The target is an HTH iclR-type domain-containing protein from unclassified Elusimicrobiota.

Target sequence: MPMRMPAPQERNPFADSASMLLRVALSSPDKAWGIRELSRMAGTSPALTILSLRQLQRIGLASRESPTEARFLYPIQLLRDWAAWYAMKPVKYYRFSIDGVTDPNAILNLLSKGRVRLPGPWALTCMAGASLAAPYATFSEVHIHLPRADRIRRSWQDVLRLIPDRLGPIHLIQPYYADSGLYGAQVIRKLPVVSEIQLYLDCYRYPVRGREQAEHILSRVLMPRWRDAR

Starting nanobody, numbered sequentially along the chain: EVQLVESGGGLVQPGGSLTLSCAASGFIFEYFIMAWYRQAPGKKRELVAGIDYEGDTKYMDSVKGRFTISRDNAKNSVYLQMNSLRAEDTAVYYCAAAFMARRIPSYWGQGTLVTVSS

Predicted complex (target, then binder):
């Protein structure tokens, strides 16, 4: 049975800092988690940890095995519910092109060449990020998870010679998940890429074949990883 | 896979100086706030100094002006320059890493002993 999303006025387990608990838990979703261990690894307070587990329990996605342990019951459904919720969040971004550069792979090459000069923290996400971590669908746009975009985008414009362009292929995203969105970021072919969890979330909401790419990440990367971790 | 390895501890006379180093591996270093904590025998572990990914620093009051935290993202390393050392600075010093703006460290080193005595 699909679970109903929490009421709008209740604390949401998918929101900002609470999402750290999910990111840690989904590294080993079949594990019985010690609640103090989960809180420590996620860097969240014990109060927030307990509140978030209660909310997940109310919607059938977690259970308290004891006063000190919890399990996540339906990790695939949890991720899909999370993605559906996240797809409704507005996205703040700054959009650009580079004069004479139309090939999205050329944009990735420029990012790789300029990496040491690009202030961070940052990572590739969405379809271009997925093309590195779990290739499946082609990509035409480059999305960059850039928590401090408001403060540092001018440096990005200078380094890459970005031209503001409402129809341009380059998105510098000021993420909803300012801190947690970069958790588990990895380096692939000298480029930082968000975790597969964040790739799933960002691809899921992308209109052109994004759902297909997200489900490819789930079936070909996450589910095998979860089986091997048991 | 994540490792934080401290070095540079030792025995030093009051008024002396030491530089502690911490080499990090297994994560994207520039995404973490790095910190030094210390624990004297019979005392609680306490934050000594922290440095975020923008280079902004924070110090406990008793070490301000004497200790300097710095980081080198190219070498995945964080340092604590300790000057004008006092007997009360004697402790095991721990390197710690907290993911971005989180205040609870996710990773800890094994510690390096600093002894300040005549």
């Amino acid at each position: 049975m699909p679970m109903r999303m929490p009421a709008p006025q209740e604390r949401n387990p998918f929101a900002d800092s609470a999402s750290m608990l999910l990111r840690v838990a989904l590294s080993s979703p079949d594990k019985a988690w010690g609640i103090r261990e989960l809180s420590r690894m996620a860097g969240t307070s014990p109060a927030l940890t307990i509140l978030s587990l209660r909310q997940l329990q109310r919607i059938g996605l977690a259970s308290r095995e004891s006063p000190t342990e919890a399990r996540f019951l339906y990790p695939i459904q949890l991720l899909r519910d999370w993605a559906a919720w996240y797809a409704m969040k507005p996205v703040k971004y700054y959009r650009f092109s580079i004069d004479g550069v139309t090939d999205p792979n050329a944009i990735l090459n420029l990012l790789s060449k300029g990496r040491v000069r690009l202030p961070g923290p940052w990572a590739l996400t969405c379809m271009a990020g997925a093309s590195l971590a779990a290739p499946y669908a082609t990509f035409s746009e480059v999305h960059i998870h850039l928590p401090r975009a408001d403060r540092i985008r001018r440096s990005w414009q200078d380094v890459l010679r970005l031209i503001p362009d409402r129809l341009g292929p380059i998105h510098l995203i000021q993420p909803y998940y300012a801190d947690s969105g970069l958790y588990g970021a990895q380096v692939i072919r000298k480029l930082p890429v968000v975790s597969e969890i964040q790739l799933y979330l960002d691809c899921y909401r992308y209109p052109v074949r994004g759902r297909e790419q997200a489900e490819h990440i789930l079936s070909r990367v996450l589910m095998p990883r979860w089986r091997d971790a048991r | 896979e994540v490792q934080l390895v401290e070095s540079g501890g030792g025995l030093v006379q009051p008024g002396g100086s030491l530089t502690l180093s911490c080499a990090a591996s297994g994560f994207i270093f520039e995404y973490f706030i790095m910190a030094w904590y210390r624990q004297a025998p019979g005392k609680k572990r306490e934050l000594v100094a922290g440095i975020d990914y923008e280079g902004d620093t924070k110090y406990m009051d008793s070490v301000k002006g004497r200790f300097t935290i710095s980081r080198d993202n190219a070498k995945n390393s964080v340092y604590l320059q300790m000057n004008s050392l006092r007997a009360e600075d004697t402790a095991v010093y721990y390197c710690a890493a907290a993911f971005m703006a989180r205040r609870i460290p996710s990773y800890w080193g094994q510690g390096t002993l600093v002894t300040v005595s005549s």

All structures and effects on binding described here are computed, not measured.

## Y31F

Tyr31, in the nanobody's CDR1, rests against the target's Pro121, Leu182 and Ala185 and hydrogen-bonds to the backbone of its Trp122. Changing it to phenylalanine is predicted to be beneficial.

Phe31 keeps the nonpolar contacts and gives up the hydrogen bond. A hydroxyl must shed water to enter an interface, and in this greasy patch the bond may not repay that cost. This mutant becomes the parent, the design on which further mutations are made and against which they are judged.

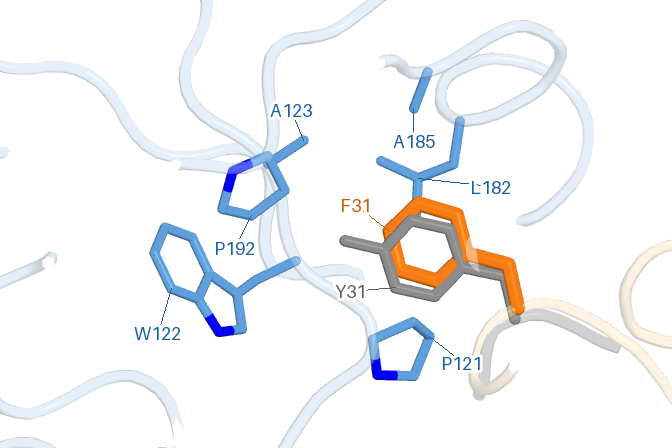
Y31F, with the old side chain in gray, the new one in orange and target residues, including Pro121, Trp122, Leu182 and Ala185, in blue. Only one of the repeated predictions is pictured each time, with dashes for its possible hydrogen bonds; the text follows the consensus of the predictions, so the two can differ.

## I28L+S106W

Ile28 in CDR1 lies against the target's Ala185, Gln186 and Val187, while Ser106 in CDR3 hydrogen-bonds to the backbone of target Met41. Together, the two mutations are expected to hurt badly.

The mutant cannot be placed reliably on the target, so there are no new contacts to read. Leucine branches differently from isoleucine, and tryptophan is far bulkier than serine. Either could spoil the fit, and the pair does not tell us which.

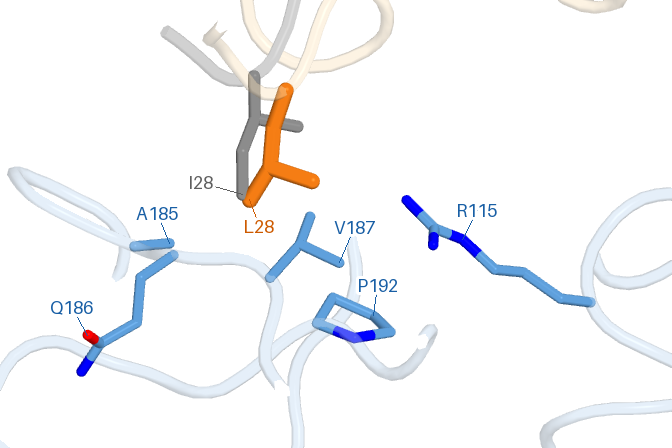
The I28L mutation beside target Ala185, Gln186 and Val187.

## E54D

In CDR2, Glu54 leans on the target's Arg148 and forms salt bridges with both Arg148 and Arg151. Aspartate, with the same charge on a shorter side chain, is predicted to be harmful.

Asp54 retains the salt bridges but no longer nestles against Arg148, and the nanobody's Ser106 loses its hydrogen bond to target Met41. Glutamate's reach therefore seems to matter even when charge is preserved.

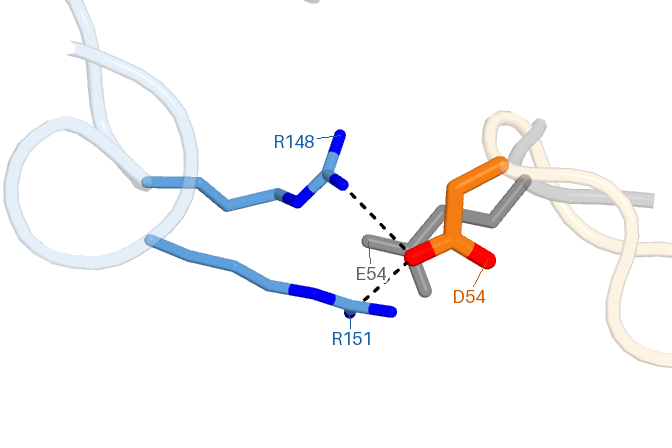
E54D with the target's Arg148 and Arg151.

## S106R

This mutation puts a long, charged arginine in place of CDR3's Ser106, whose hydroxyl bonds to the backbone of target Met41. The predicted effect is deleterious.

Arg106 lies against Met41 without making the hydrogen bond. A small polar group that sits close to the target's backbone probably suits this spot better than a flexible chain that only rests there.

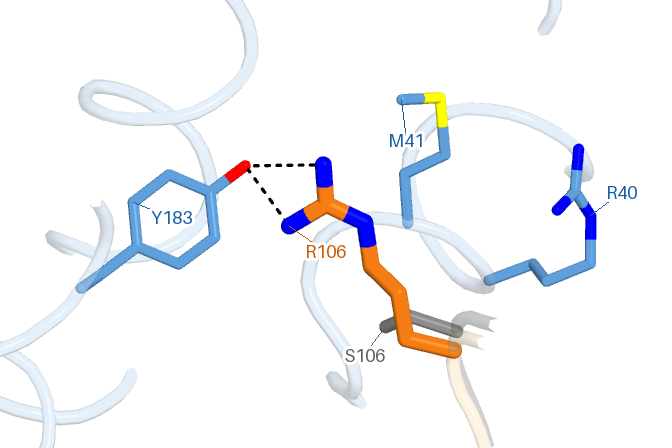
S106R near target Arg40, Met41 and Tyr183.

## M100F+A101Y

Two neighbors in CDR3 become aromatic. In the parent, Met100 contacts the target's Pro121, Asp179 and Leu182, and Ala101 only grazes Asp179. The combination is predicted to be very harmful.

No trustworthy model of the complex emerges. A rigid phenylalanine may be unable to follow a surface that methionine bends around, but this mutant alone cannot assign the blame to either mutation.

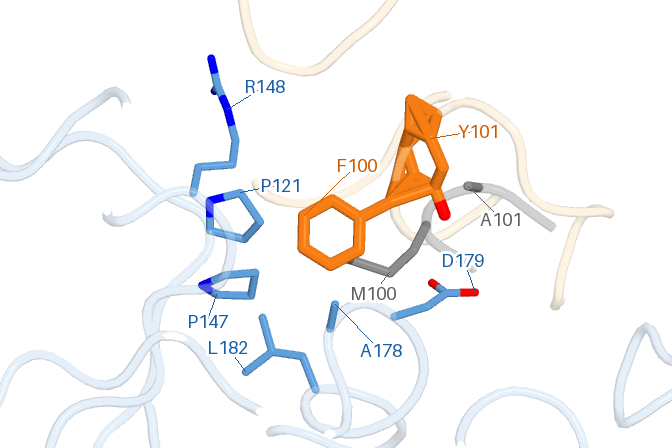
M100F+A101Y among target residues including Pro121, Arg148, Asp179 and Leu182.

## I28T+R102G

Threonine replaces the CDR1 isoleucine that covers target Ala185, Gln186 and Val187. Glycine replaces Arg102 in CDR3, which touches target Met20 and Gly43. These mutations are expected to hurt a great deal.

The bound arrangement is too uncertain to interpret. Threonine makes position 28 smaller and more polar, while glycine removes a side chain and may loosen CDR3. Both are plausible costs, and their shares are unknown.

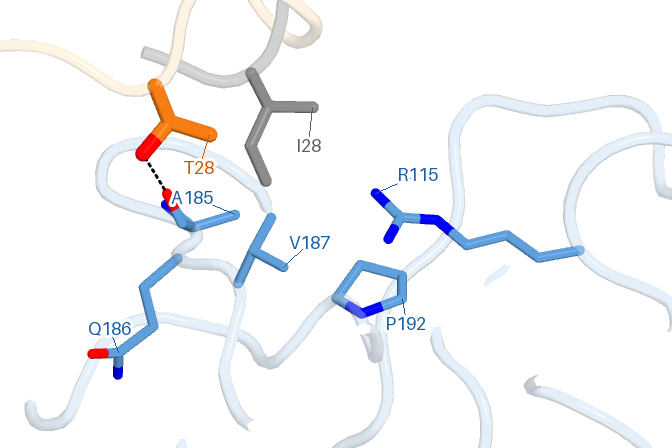
The I28T mutation with target Ala185, Gln186 and Val187.

## M100G+S106A

Both mutations trim CDR3, where Met100 spans the target's Pro121, Asp179 and Leu182, and Ser106 bonds to the backbone of target Met41. The trimming is predicted to be strongly deleterious.

Neither Gly100 nor Ala106 keeps a lasting hold on the target. The nanobody's Phe31 leaves target Leu182 and picks up Trp122 and Pro192, while its Arg102 leaves target Met20 and bonds to the backbone of Gly43. These shifts suggest that the nanobody settles differently without the two side chains, though their separate effects are unresolved.

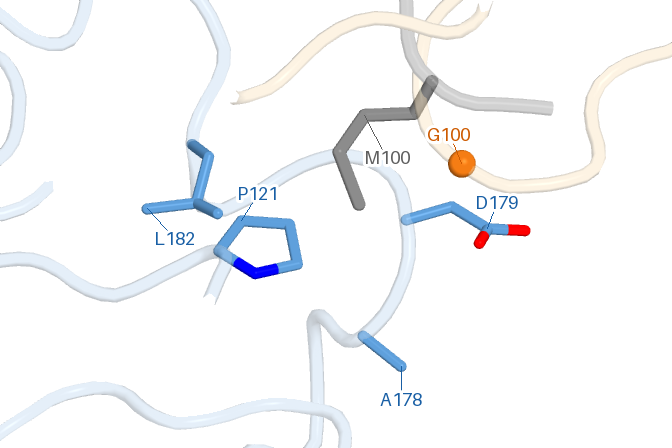
The M100G mutation facing target Pro121, Ala178, Asp179 and Leu182.

## A101K

Ala101 in CDR3 sits just within reach of the target's Asp179, so lysine here places a positive charge near a negative one. The mutation is predicted to be neutral.

Lys101 also just brushes Asp179 and forms no salt bridge, perhaps because its tip stays in water. Elsewhere, the backbone of nanobody Ser106 gains a hydrogen bond to target Arg40, and nanobody Tyr107 meets target Met41, with no net predicted benefit. The parent still carries only Y31F.

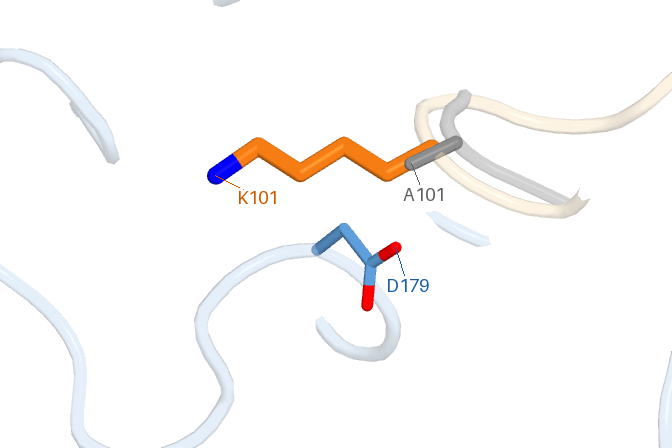
A101K next to target Asp179.

## F31M

The ring of Phe31 in CDR1 contacts the target's Pro121, Leu182 and Ala185. Exchanging it for methionine, which is also hydrophobic, is expected to hurt.

Met31 holds on to Leu182 and Ala185 but loses Pro121. Aromatic rings often stack well on proline, and both tyrosine and phenylalanine reach it from here. Taken together, the variants suggest a preference for a flat ring without a polar tip.

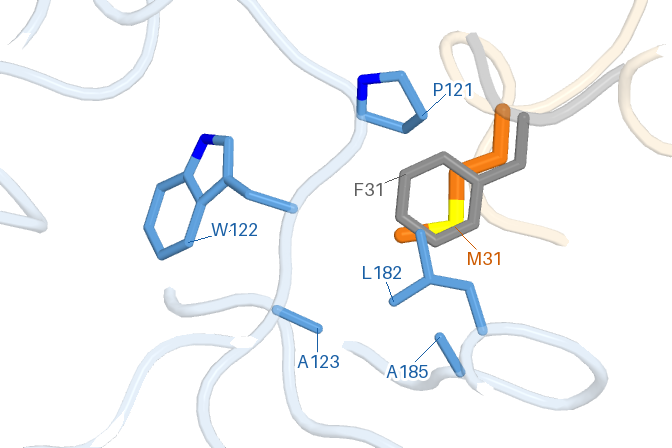
F31M with target Pro121, Trp122, Leu182 and Ala185.

## M100V

Here Met100 changes alone, so that a short, branched valine replaces the CDR3 side chain lying across target Pro121, Asp179 and Leu182. The predicted harm is large.

Val100 reaches only Asp179. The nanobody's Phe99 and Arg102 both lose target Met20, Arg102 also loses target Gly43, and nanobody Phe31 adds contacts with target Trp122 and Pro192. As with M100G+S106A, the disturbance spreads, which suggests that methionine helps seat the surrounding loop.

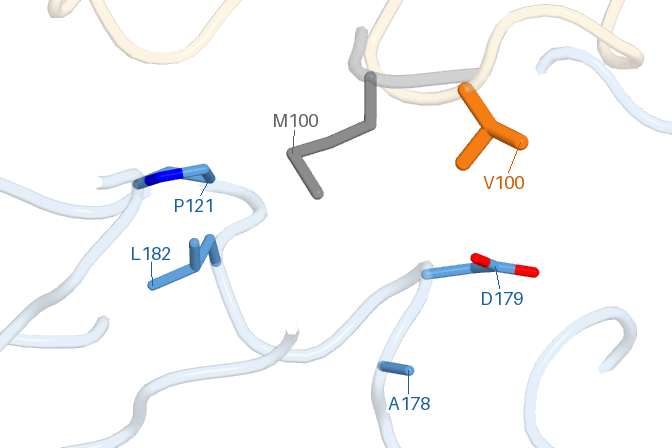
M100V beside target Pro121, Ala178, Asp179 and Leu182.

## M100L

Leucine is closer in size to Met100, which touches the target's Pro121, Asp179 and Leu182. This mutation is predicted to be harmful, though less so than valine.

Leu100 keeps Pro121 and Leu182 but misses Asp179. Hydrophobicity alone appears insufficient, and methionine's long, unbranched chain is probably what lets it cover the whole patch.

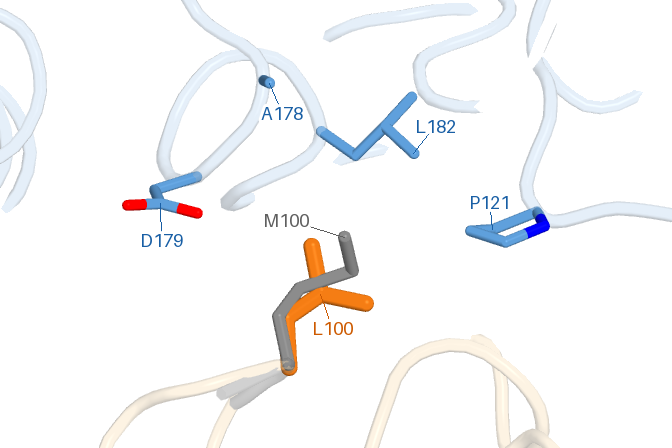
M100L with target Pro121, Ala178, Asp179 and Leu182.

## E54G

Glycine removes the CDR2 side chain that pairs with the target's Arg148 and Arg151. The removal is expected to hurt.

Gly54 makes only glancing contact with Arg148, and the salt bridges are gone. Alongside E54D, this suggests that these arginines are best served by a negative charge on a side chain long enough to lie against Arg148.

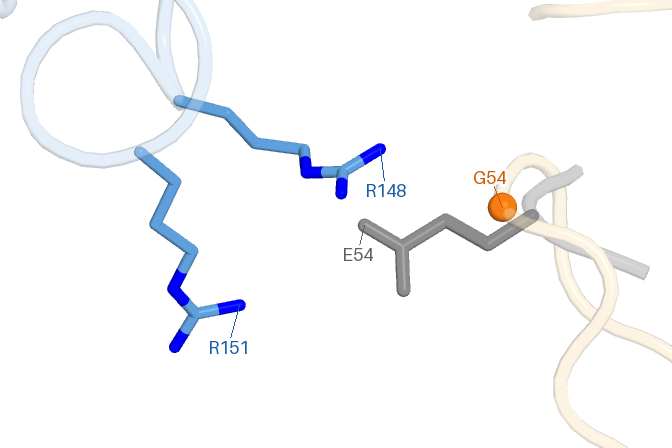
E54G opposite target Arg148 and Arg151.

## A101P

Ala101, in marginal contact with target Asp179, now becomes proline. A strongly deleterious effect is predicted.

The mutant has no dependable bound structure, so contacts cannot explain the result. Since lysine is tolerated here, the likely trouble lies in the backbone. Proline restricts its angles and removes an amide hydrogen, which could distort CDR3 between Met100 and Arg102.

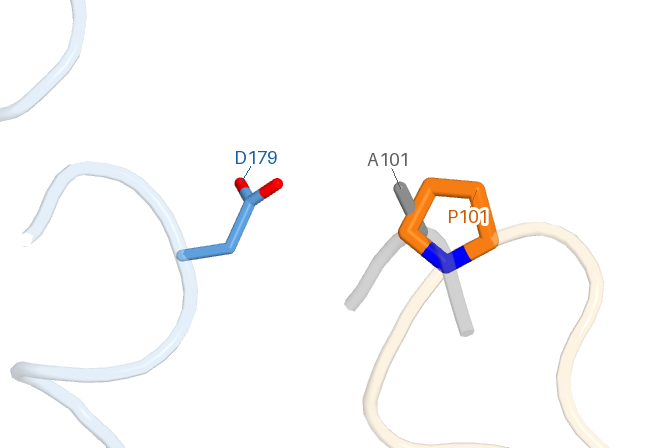
A101P near target Asp179.

## F32Y

Phe32 in CDR1 has no persistent contact with the target. Adding a hydroxyl to make tyrosine is predicted to be helpful.

Tyr32 only skims the target's Tyr183, which hardly explains the gain. In CDR3, however, Ser106 and Tyr107 now settle against target Met41, and the Ser106 backbone bonds to target Arg40. Tyrosine may help position that loop, although similar contacts appear with A101K without a predicted benefit. The parent is now Y31F+F32Y.

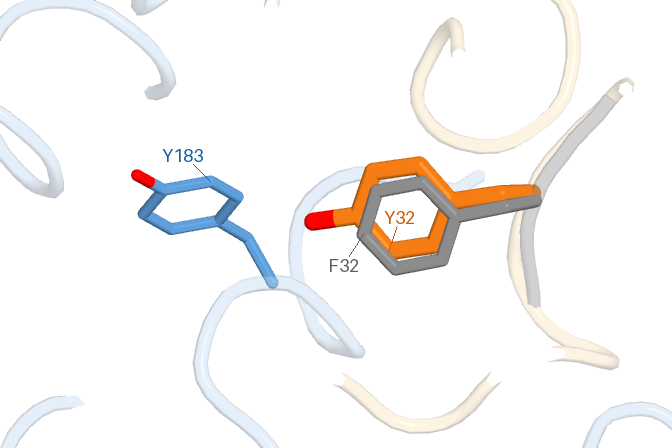
F32Y with target Tyr183.

## Y53W+A101Y

In the parent, Tyr53 of CDR2 touches the target's Pro121 and Arg148 and hydrogen-bonds to the latter, while Ala101 of CDR3 scarcely reaches target Asp179. Enlarging both side chains is expected to help.

Trp53 keeps only the Pro121 contact. Tyr101 lies against Asp179 and hydrogen-bonds to it through its own backbone, and the salt bridge between nanobody Glu30 and target Arg115 disappears. The closer fit at Asp179 may outweigh the losses, but the pair alone cannot establish that. Tyr101 can evidently be accommodated, which points suspicion at phenylalanine in M100F+A101Y. Both Y53W and A101Y join the parent.

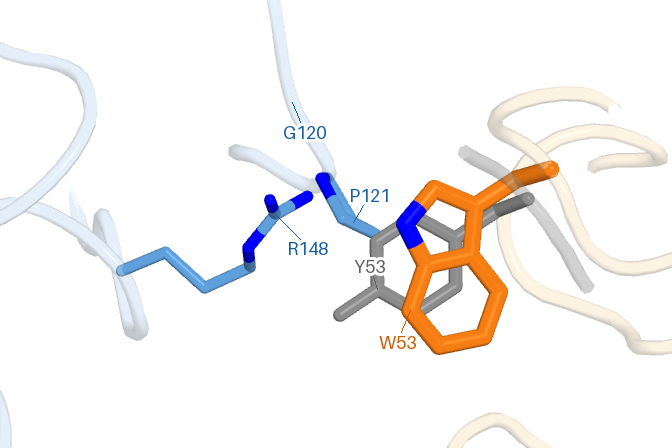
The Y53W mutation beside target Gly120, Pro121 and Arg148.

## Y101A

This mutant keeps Trp53 and restores alanine at CDR3 position 101, removing the ring that lies against target Asp179. The reversion is predicted to be deleterious.

Ala101 is again only at the fringe of Asp179, and the backbone hydrogen bond is lost. The salt bridge from nanobody Glu30 to target Arg115 returns but does not compensate. This isolates a predicted benefit of Tyr101, whose ring may hold the backbone in position to bond. The contribution of Trp53 alone remains unknown, and the parent keeps both.

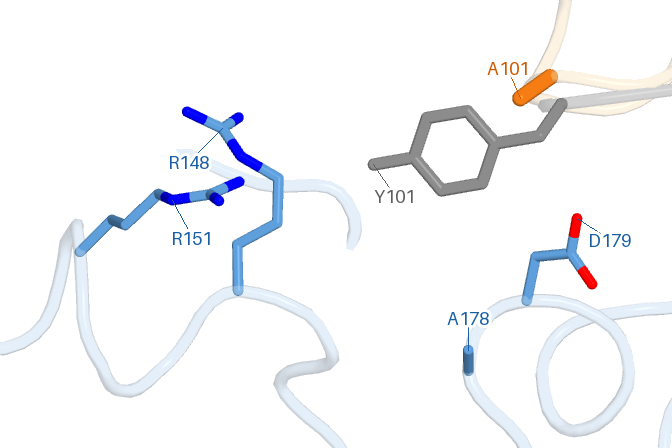
Y101A with target Arg148, Arg151, Ala178 and Asp179.

## What the target wants from a binder

The best design is Y31F+F32Y+Y53W+A101Y. It is predicted to bind far better than the starting nanobody, and its interface is modelled with confidence.

Its sequence: EVQLVESGGGLVQPGGSLTLSCAASGFIFEFYIMAWYRQAPGKKRELVAGIDWEGDTKYMDSVKGRFTISRDNAKNSVYLQMNSLRAEDTAVYYCAAAFMYRRIPSYWGQGTLVTVSS

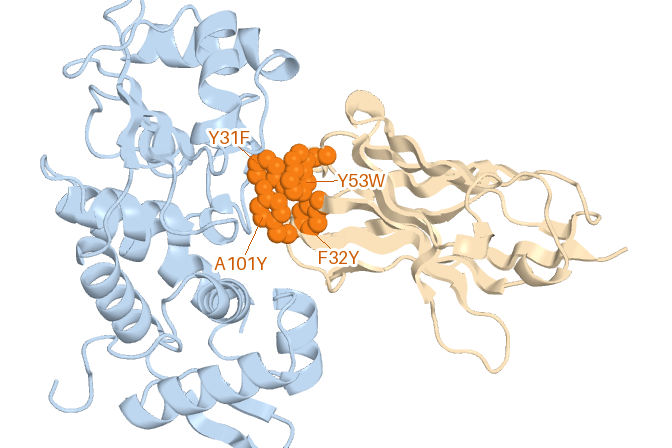
The whole complex, with the target in pale blue, the nanobody in pale orange and the side chains that differ from the start as orange spheres.

The predictions favor close nonpolar coverage of the target's Pro121, Leu182 and Ala185. On the nanobody, that means a ring without a hydroxyl at position 31 and a long, flexible methionine at 100, with an aromatic residue at 53 also meeting Pro121. Around them, nanobody Ile28 covers target Ala185 to Val187, Phe99 spans target Met20, Asp179, Leu182 and Tyr183, and Ile104 meets target Gly43 and Thr44. Nanobody Arg102 touches target Met20 and Gly43 and forms a salt bridge with Asp179. None of these surrounding residues is varied alone, so the case for them rests mainly on their modelled contacts.

Elsewhere, the predictions favor a full-length glutamate at 54 facing target Arg148, tyrosine at 101 against target Asp179, and a small hydrogen-bonding serine at 106 beside the backbone of target Arg40 and Met41. They also prefer tyrosine at 32, possibly for an indirect effect.

They disfavor shortening or branching the side chain at 100, removing the ring at 31, shortening the acid at 54, putting a long side chain at 106 and placing proline at 101. Matching charge or hydrophobicity is not enough in these models, because a side chain also needs the length and shape to meet its partners.